The target is small ribosomal subunit protein bS6 from Candidatus Dojkabacteria bacterium.

Target sequence: MQTYEVMILYKPLLLEDIKKNTTSQIEKFVSSKGGSIKEVDNLGKRLLAYPIKKFEEGHYIEYSMNIEPSHINEFERELSLLDNVLRFLVIKK

Starting minibinder sequence: QSEEYNEKFLREIAKEFRKNHPSASKKLAKALKNNDLEEVYKIIMDVIKDNPELKKEFKDFYKEFAGKDKRTFSRYIFKFFLMQ

Folding the sequences together gives this model.
Amino acid sequence: MQTYEVMILYKPLLLEDIKKNTTSQIEKFVSSKGGSIKEVDNLGKRLLAYPIKKFEEGHYIEYSMNIEPSHINEFERELSLLDNVLRFLVIKK
Amino acid sequence: QSEEYNEKFLREIAKEFRKNHPSASKKLAKALKNNDLEEVYKIIMDVIKDNPELKKEFKDFYKEFAGKDKRTFSRYIFKFFLMQ
Repeated sequence: MQTYEVMILYKPLLLEDIKKNTTSQIEKFVSSKGGSIKEVDNLGKRLLAYPIKKFEEGHYIEYSMNIEPSHINEFERELSLLDNVLRFLVIKK
Repeated sequence: QSEEYNEKFLREIAKEFRKNHPSASKKLAKALKNNDLEEVYKIIMDVIKDNPELKKEFKDFYKEFAGKDKRTFSRYIFKFFLMQ
């Protein structure tokens, strides 16, 4: 198991909708690979320097997780397919 | 004071960063993904090399956070340089 920090910028949806739908999907994926989400930190709504997909703001949430490194490429692929995700970065700790 | 101050000068550096090529943004994301904060520092310092005031501010910011609070440093870098 390796610790990762996952920084995600979401479309400006209601926080409860992000939690119910997208954060839940992330938790299920990580758990299905034998990993776990340790923390979920809502860092707030941000104005963007310029539009991304015509959105001028978004919600920033950070996750701390443990997962085997062999699953990270698939995890990043799964994130890239989520319609609500504008940007993400997975940081190896 | 320090959070509001940090955000002000980081926005100015981000303006200089955006004048540069997308390759600098890709290099920065790669460095941060590998938790290579020294490389993050080098990339940003190169972008602002002709602005001694911004260089001083970023050097002080790096000294304050990178060895002591790497998580907060990485959050600032993501927010101001990579959420574009």

All structures and binding changes described here come from computational predictions for each variant, and none has been measured.

## Mutant 1: Phe78Leu

The Phe78Leu mutation, in helix 4 of the binder, makes the modelled interaction much weaker than in the starting design. Phe78 rests against the target's strand residues Met7, Tyr60, Phe88 and Leu89, whereas the mutant cannot be placed reliably on the target. Leucine may be too small to replace the ring, while adding no compensating interaction. The starting design remains the running best.

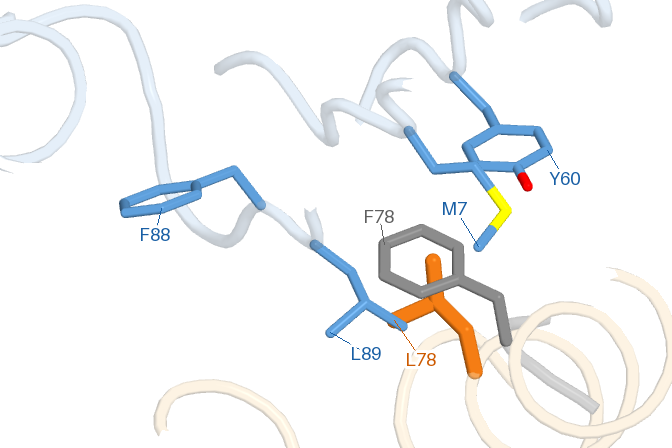
Phe78Leu is shown with the old side chain in gray, the new one in orange, and target residues Met7, Tyr60, Phe88 and Leu89 in blue. The close-ups each come from a single predicted structure, whose polar contacts are dashed; some don't hold up in repeat predictions, and the text doesn't count them.

## Mutant 2: Arg75Val

With Arg75Val, also in helix 4, the modelled interaction gets weaker. Arg75 forms salt bridges with the target's Asp41 and Glu62 and lies against its Leu43. Valine has neither the charge nor the reach for those bridges, which may explain why no dependable binding mode emerges. The mutation is dropped.

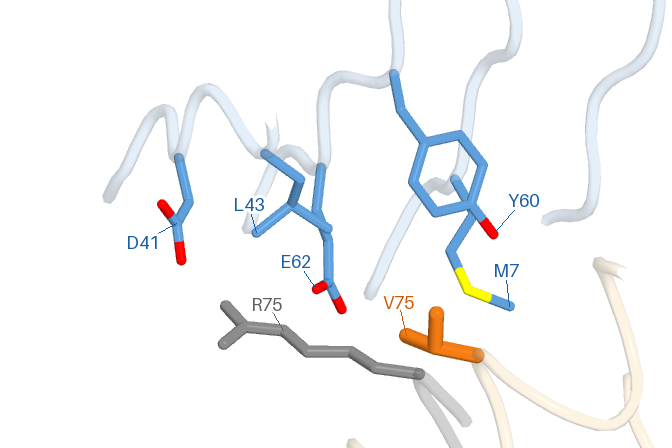
Arg75Val is shown with target residues Met7, Asp41, Leu43, Tyr60 and Glu62.

## Mutant 3: Leu32Lys

Leu32Lys, in helix 1, greatly weakens the modelled interaction and is discarded. The original leucine touches the target's Leu89 and Ile91. A charge beside these nonpolar side chains is plausibly costly, although the mutant's placement is too uncertain to show this.

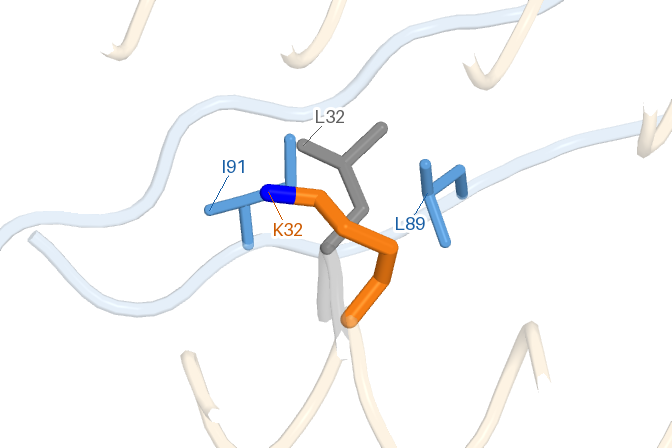
Leu32Lys appears beside target residues Leu89 and Ile91.

## Mutant 4: Arg75Met

The modelled interaction is weaker with Arg75Met than in the starting design, which stays the running best. The mutant has no well-defined position on the target. Methionine resembles arginine's long stem but cannot form salt bridges with the target's Asp41 and Glu62, suggesting that length alone is insufficient.

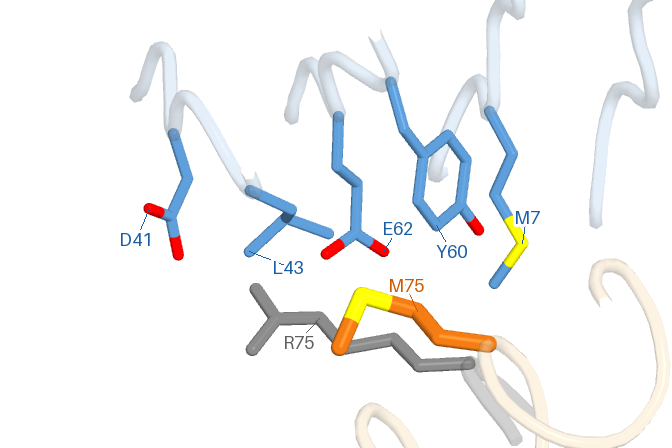
Arg75Met is drawn with the target's Met7, Asp41, Leu43, Tyr60 and Glu62.

## Mutant 5: Arg75Ala

Arg75Ala makes the modelled interaction much weaker and is not kept. Again, the predicted arrangement is unreliable. Alanine gives up both the charge and most of the stem that meets the target's Leu43, which could be why it costs more than valine or methionine in this background.

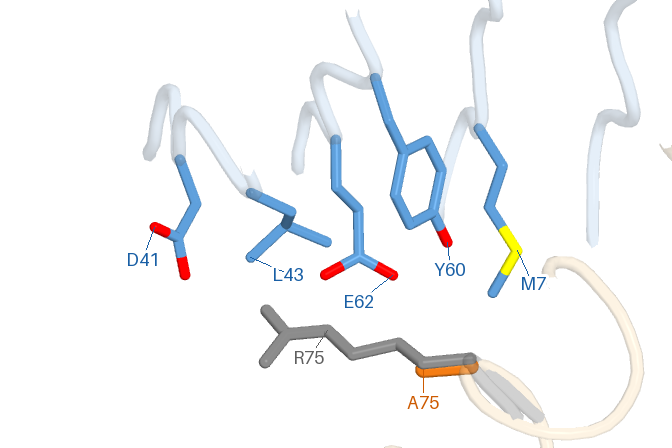
Arg75Ala is laid onto the earlier design's pose, with target residues Met7, Asp41, Leu43, Tyr60 and Glu62.

## Mutant 6: Phe78Lys

With Phe78Lys, the modelled interaction gets much stronger, and this mutant becomes the running best. Lys78 loses the ring's contacts with the target's Tyr60 and Phe88, keeps those with Met7 and Leu89, and adds Ile91. It also forms salt bridges with the target's Glu5 and Glu62. Lysine appears to suit a nonpolar patch bordered by acids, covering the patch with its stem while its tip pairs with the carboxylates.

The binder also shifts, so the gain may not be wholly local. Its Arg11 and Arg75 now meet the target's Ala49 and Met7, respectively, and its Asn35 hydrogen-bonds to target Lys93. Binder Leu32 leaves target Leu89, and binder Lys33 loses a salt bridge to target Glu76 and a backbone hydrogen bond to target Lys92.

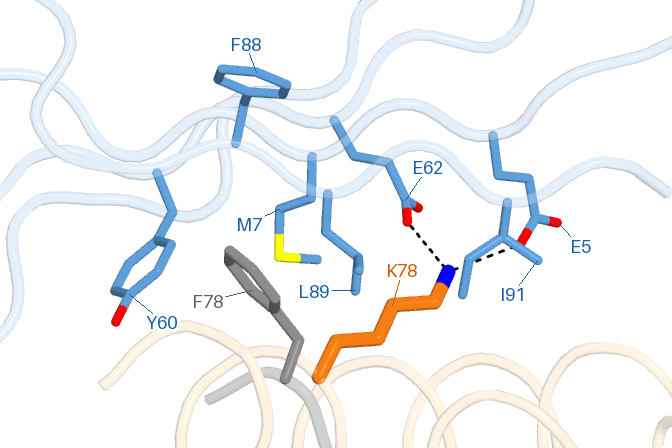
Phe78Lys is shown among target residues Glu5, Met7, Tyr60, Glu62, Phe88, Leu89 and Ile91.

## Mutant 7: Met83Asn

Adding Met83Asn to the Phe78Lys design sharply weakens the modelled interaction, so methionine stays. In the running best, this helix 4 residue nestles among the target's Met7, Ile8, Leu9, Tyr60, Arg87, Phe88 and Leu89. The shorter, polar asparagine probably suits this largely hydrophobic surface poorly, though the mutant yields no trustworthy complex to inspect.

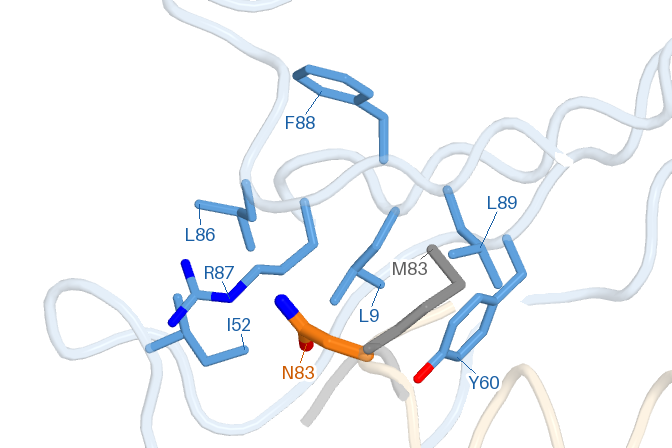
Met83Asn is laid onto the earlier design's pose, with target residues including Leu9, Tyr60, Arg87, Phe88 and Leu89.

## Mutant 8: Arg71Lys

Arg71Lys, in helix 4, leaves the modelled interaction about the same and is not carried forward. Arg71 forms a salt bridge with the target's Glu39, while lysine only grazes that residue and the target's Asp41 and Glu62. A positive charge near these acids may be enough without a fixed pairing.

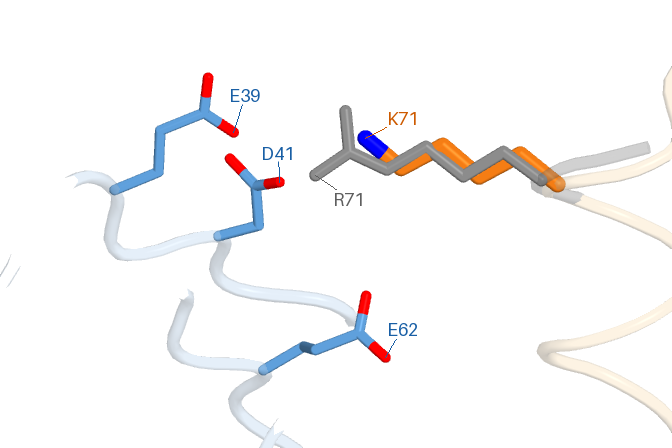
Arg71Lys appears with target residues Glu39, Asp41 and Glu62.

## Mutant 9: Asn20Ala

The modelled interaction is essentially unchanged by Asn20Ala, in helix 1. Neither asparagine nor alanine keeps a consistent contact with the target, which fits the neutral result. The running best retains Asn20.

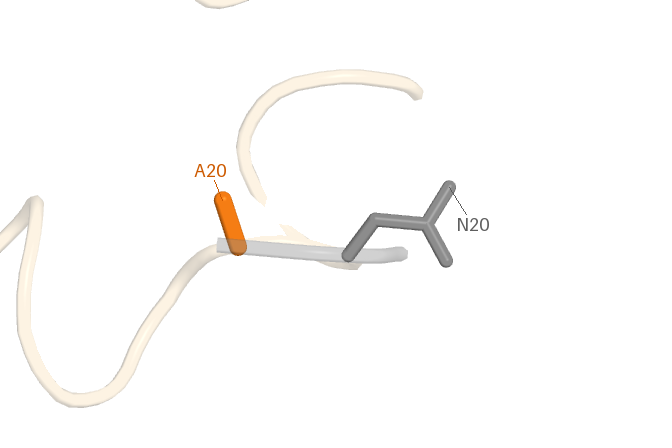
Asn20Ala is shown with the old binder laid onto the new pose and no target residue close enough to draw.

## Mutant 10: Arg75Ala

Arg75Ala, now made alongside Lys78, leaves the modelled interaction much weaker and is rejected. In the running best, Arg75 pairs with the target's Asp41 and Glu62 and lies against its Met7 and Leu43. Alanine loses both salt bridges and only brushes the two nonpolar residues. Lys78 apparently cannot stand in for Arg75, even though both reach target Glu62.

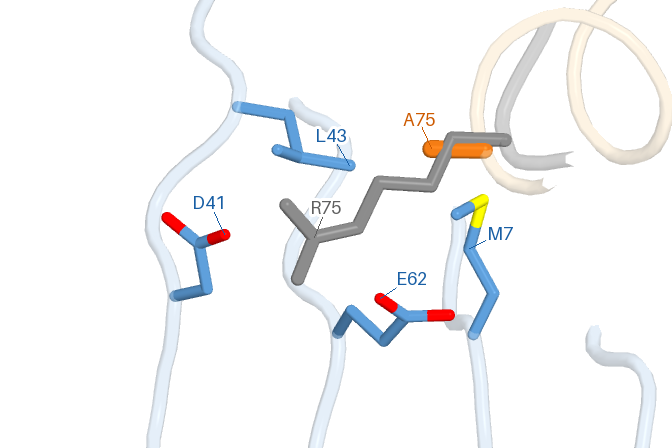
Arg75Ala is drawn with target residues Met7, Asp41, Leu43 and Glu62.

## Mutant 11: Leu82Arg

With Leu82Arg, in helix 4, the modelled interaction becomes far weaker, and leucine is retained. Leu82 contacts the target's Leu89, whereas the mutant finds no convincing docked position. A bulky cation may be hard to accommodate on this nonpolar surface, particularly near the target's Arg87.

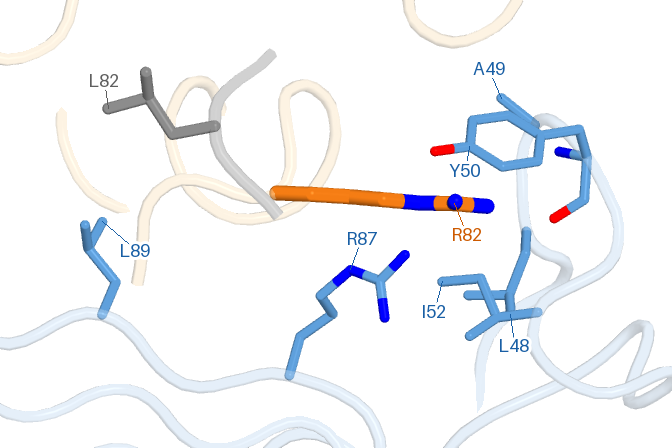
Leu82Arg is laid onto the earlier design's pose, with target residues Leu48, Ala49, Tyr50, Ile52, Arg87 and Leu89.

## Mutant 12: Arg18Lys

Arg18Lys, in helix 1, makes no appreciable difference to the modelled interaction. Both side chains lean on Tyr50 in a target loop, so either long, basic residue seems able to supply this contact. The running best keeps Arg18.

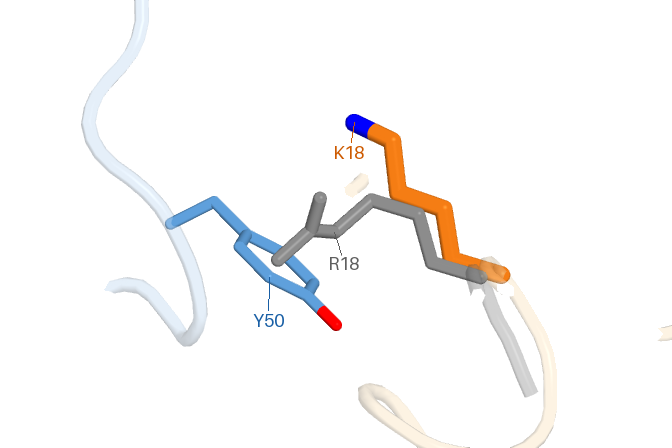
Arg18Lys is shown beside the target's Tyr50.

## Mutant 13: Arg75Met

In the Phe78Lys background, Arg75Met greatly weakens the modelled interaction and is set aside. Methionine preserves contact with the target's Met7 and Leu43 but loses the salt bridges to its Asp41 and Glu62. Elsewhere, binder Arg71 gains a bridge to target Glu62, and binder Lys79 leaves target Met7. Because the nonpolar contacts at position 75 survive, the missing charge is the likeliest cause.

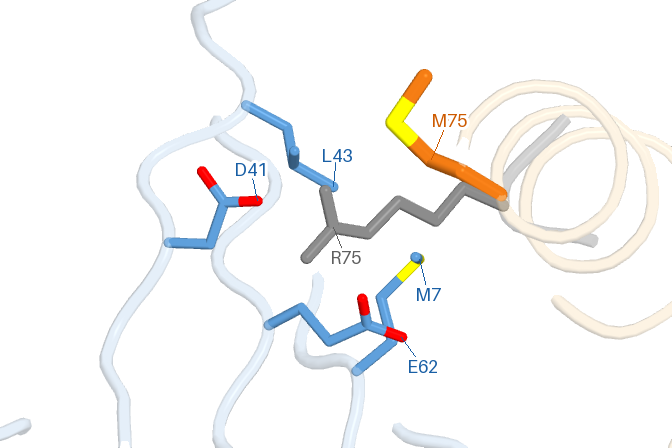
Arg75Met appears with target residues Met7, Asp41, Leu43 and Glu62.

## Mutant 14: Arg71His

The modelled interaction gets weaker with Arg71His, so arginine stays. The salt bridge to the target's Glu39 disappears, and histidine makes only glancing contact with target Glu5 and Glu62. Histidine is shorter than the tolerated lysine and mostly uncharged at neutral pH, which suggests that this position prefers a long, positive side chain.

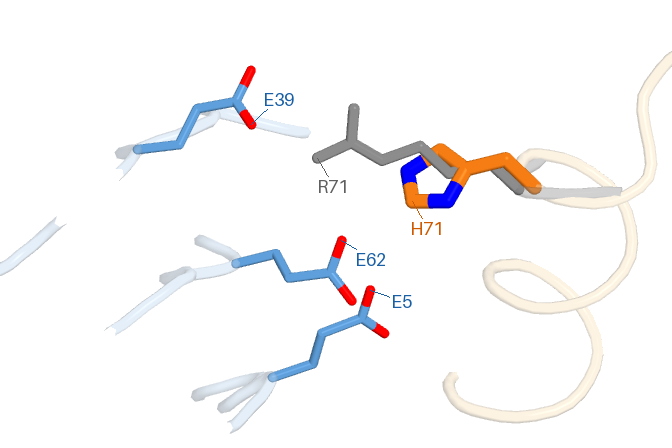
Arg71His is drawn with the target's Glu5, Glu39 and Glu62.

## Mutant 15: Lys78Thr

Lys78Thr makes the modelled interaction much weaker and is not adopted. Threonine still touches the target's Met7 and Leu89 but loses Ile91 and the salt bridges to Glu5 and Glu62. Binder Leu32 and Lys33 settle against target Leu89, and Lys33 regains its bridge to target Glu76, while binder Arg11 and Leu82 part from target Ala49 and Leu89, respectively. This partial return to the starting contacts suggests that Lys78 helps hold the shifted arrangement.

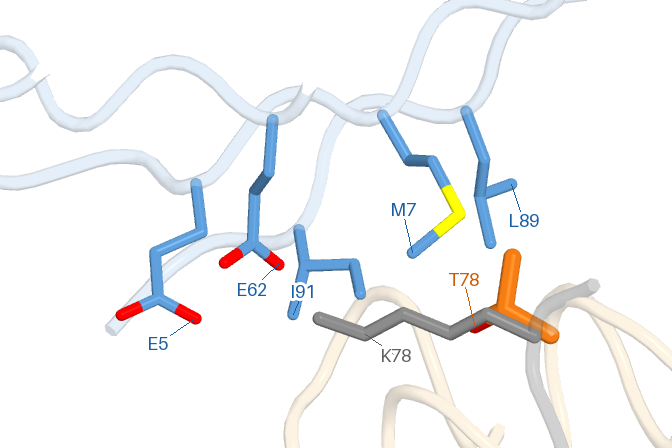
Lys78Thr is shown with target residues Glu5, Met7, Glu62, Leu89 and Ile91.

## Mutant 16: Lys78Glu

With Lys78Glu, the modelled interaction is far weaker, and the running best keeps lysine. The mutation puts a negative charge where Lys78 pairs with the target's Glu5 and Glu62. Repulsion is a reasonable inference, but the predicted complex is too uncertain to confirm it.

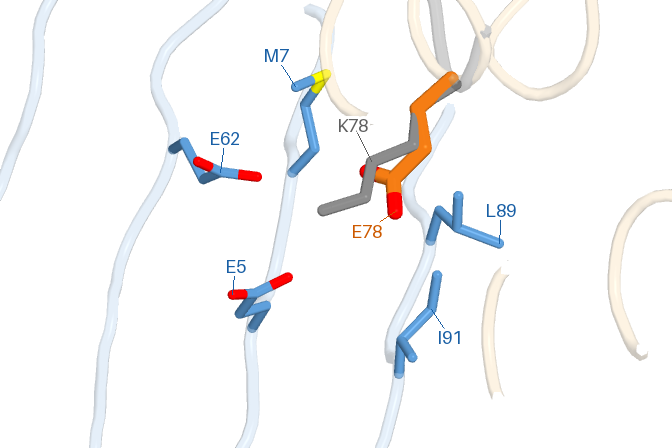
Lys78Glu is laid onto the earlier design's pose, with target residues Glu5, Met7, Glu62, Leu89 and Ile91.

## Mutant 17: Gln84Ile

Gln84Ile, at the binder's C-terminus, strengthens the modelled interaction and joins Phe78Lys in the running best. Gln84 touches the target's Leu48 and Ala49 and hydrogen-bonds to its Tyr60 and the Ala49 backbone. Isoleucine gives up these contacts, keeping only the hydrogen bond from its own backbone to target Tyr50.

Elsewhere, binder Arg11 gains contact with target Leu48, while binder Lys79 meets target Leu43 and makes a backbone hydrogen bond to target Tyr60. Binder Leu32, Asn35 and Arg75 lose their respective contacts with target Ile91, Lys93 and Met7. Isoleucine's own contacts do not explain the gain, which may arise from this wider adjustment.

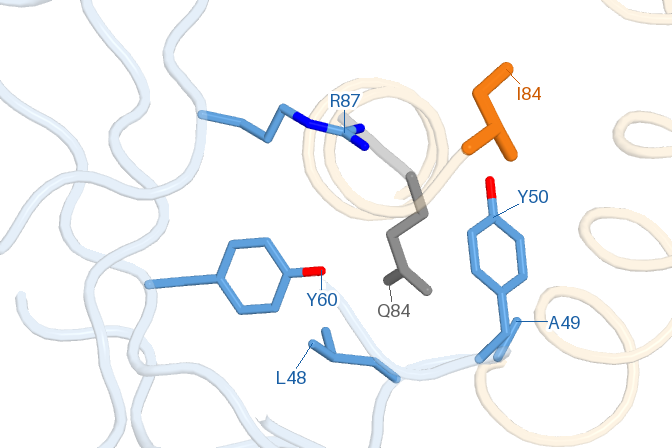
Gln84Ile appears with target residues Leu48, Ala49, Tyr50, Tyr60 and Arg87.

## What the predictions favor

The best design overall is Phe78Lys/Gln84Ile. Its modelled interaction is much stronger than that of the starting design, and its interface is predicted with confidence.

Final sequence: QSEEYNEKFLREIAKEFRKNHPSASKKLAKALKNNDLEEVYKIIMDVIKDNPELKKEFKDFYKEFAGKDKRTFSRYIKKFFLMI

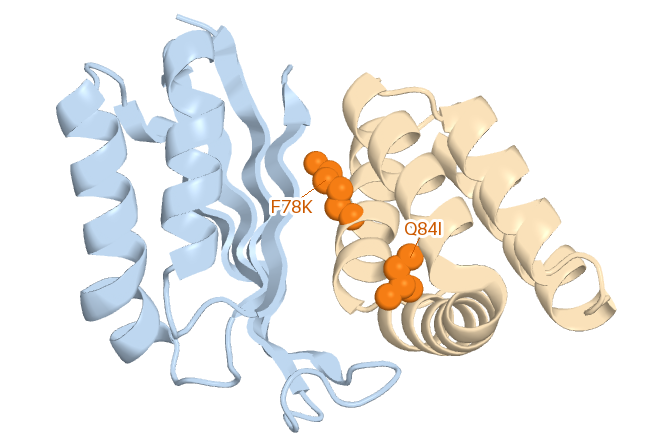
The final complex is shown with the target in pale blue, the binder in pale orange, and the Phe78Lys/Gln84Ile side chains as orange spheres.

The predictions favor a binder whose helix 4 covers the target's hydrophobic strands and reaches the neighboring acids with long, positive side chains. The best-supported choices are arginine at binder position 75, pairing with target Asp41 and Glu62, and lysine at 78, pairing with target Glu5 and Glu62. Position 71 accepts arginine or lysine better than histidine, although it is not among the final contacts.

Binder positions 82 and 83 appear to need sizeable hydrophobic side chains. In the final model, Leu82 occupies much of the patch that Met83 covers earlier, including target Met7, Leu9, Tyr60, Phe88 and Leu89, while Met83 lies against the target's loop residues Leu48 and Ala49. Isoleucine is favored over glutamine at binder position 84, possibly through an indirect effect.

Helix 1 adds salt bridges from binder Glu3 and Glu7 to target Arg46, and contacts from binder Arg11, Lys15 and Arg18 along target residues 47 to 50. Of these binder positions, only 18 is tested, and it tolerates lysine.

The predictions argue against removing the charge at binder position 75, placing leucine, threonine or glutamate at 78, or introducing arginine at 82 or asparagine at 83. Lysine at 32 is also disfavored, at least in the starting arrangement. Positive charge therefore appears useful where it can reach the target's acids, and costly where it replaces a hydrophobic contact without such a partner.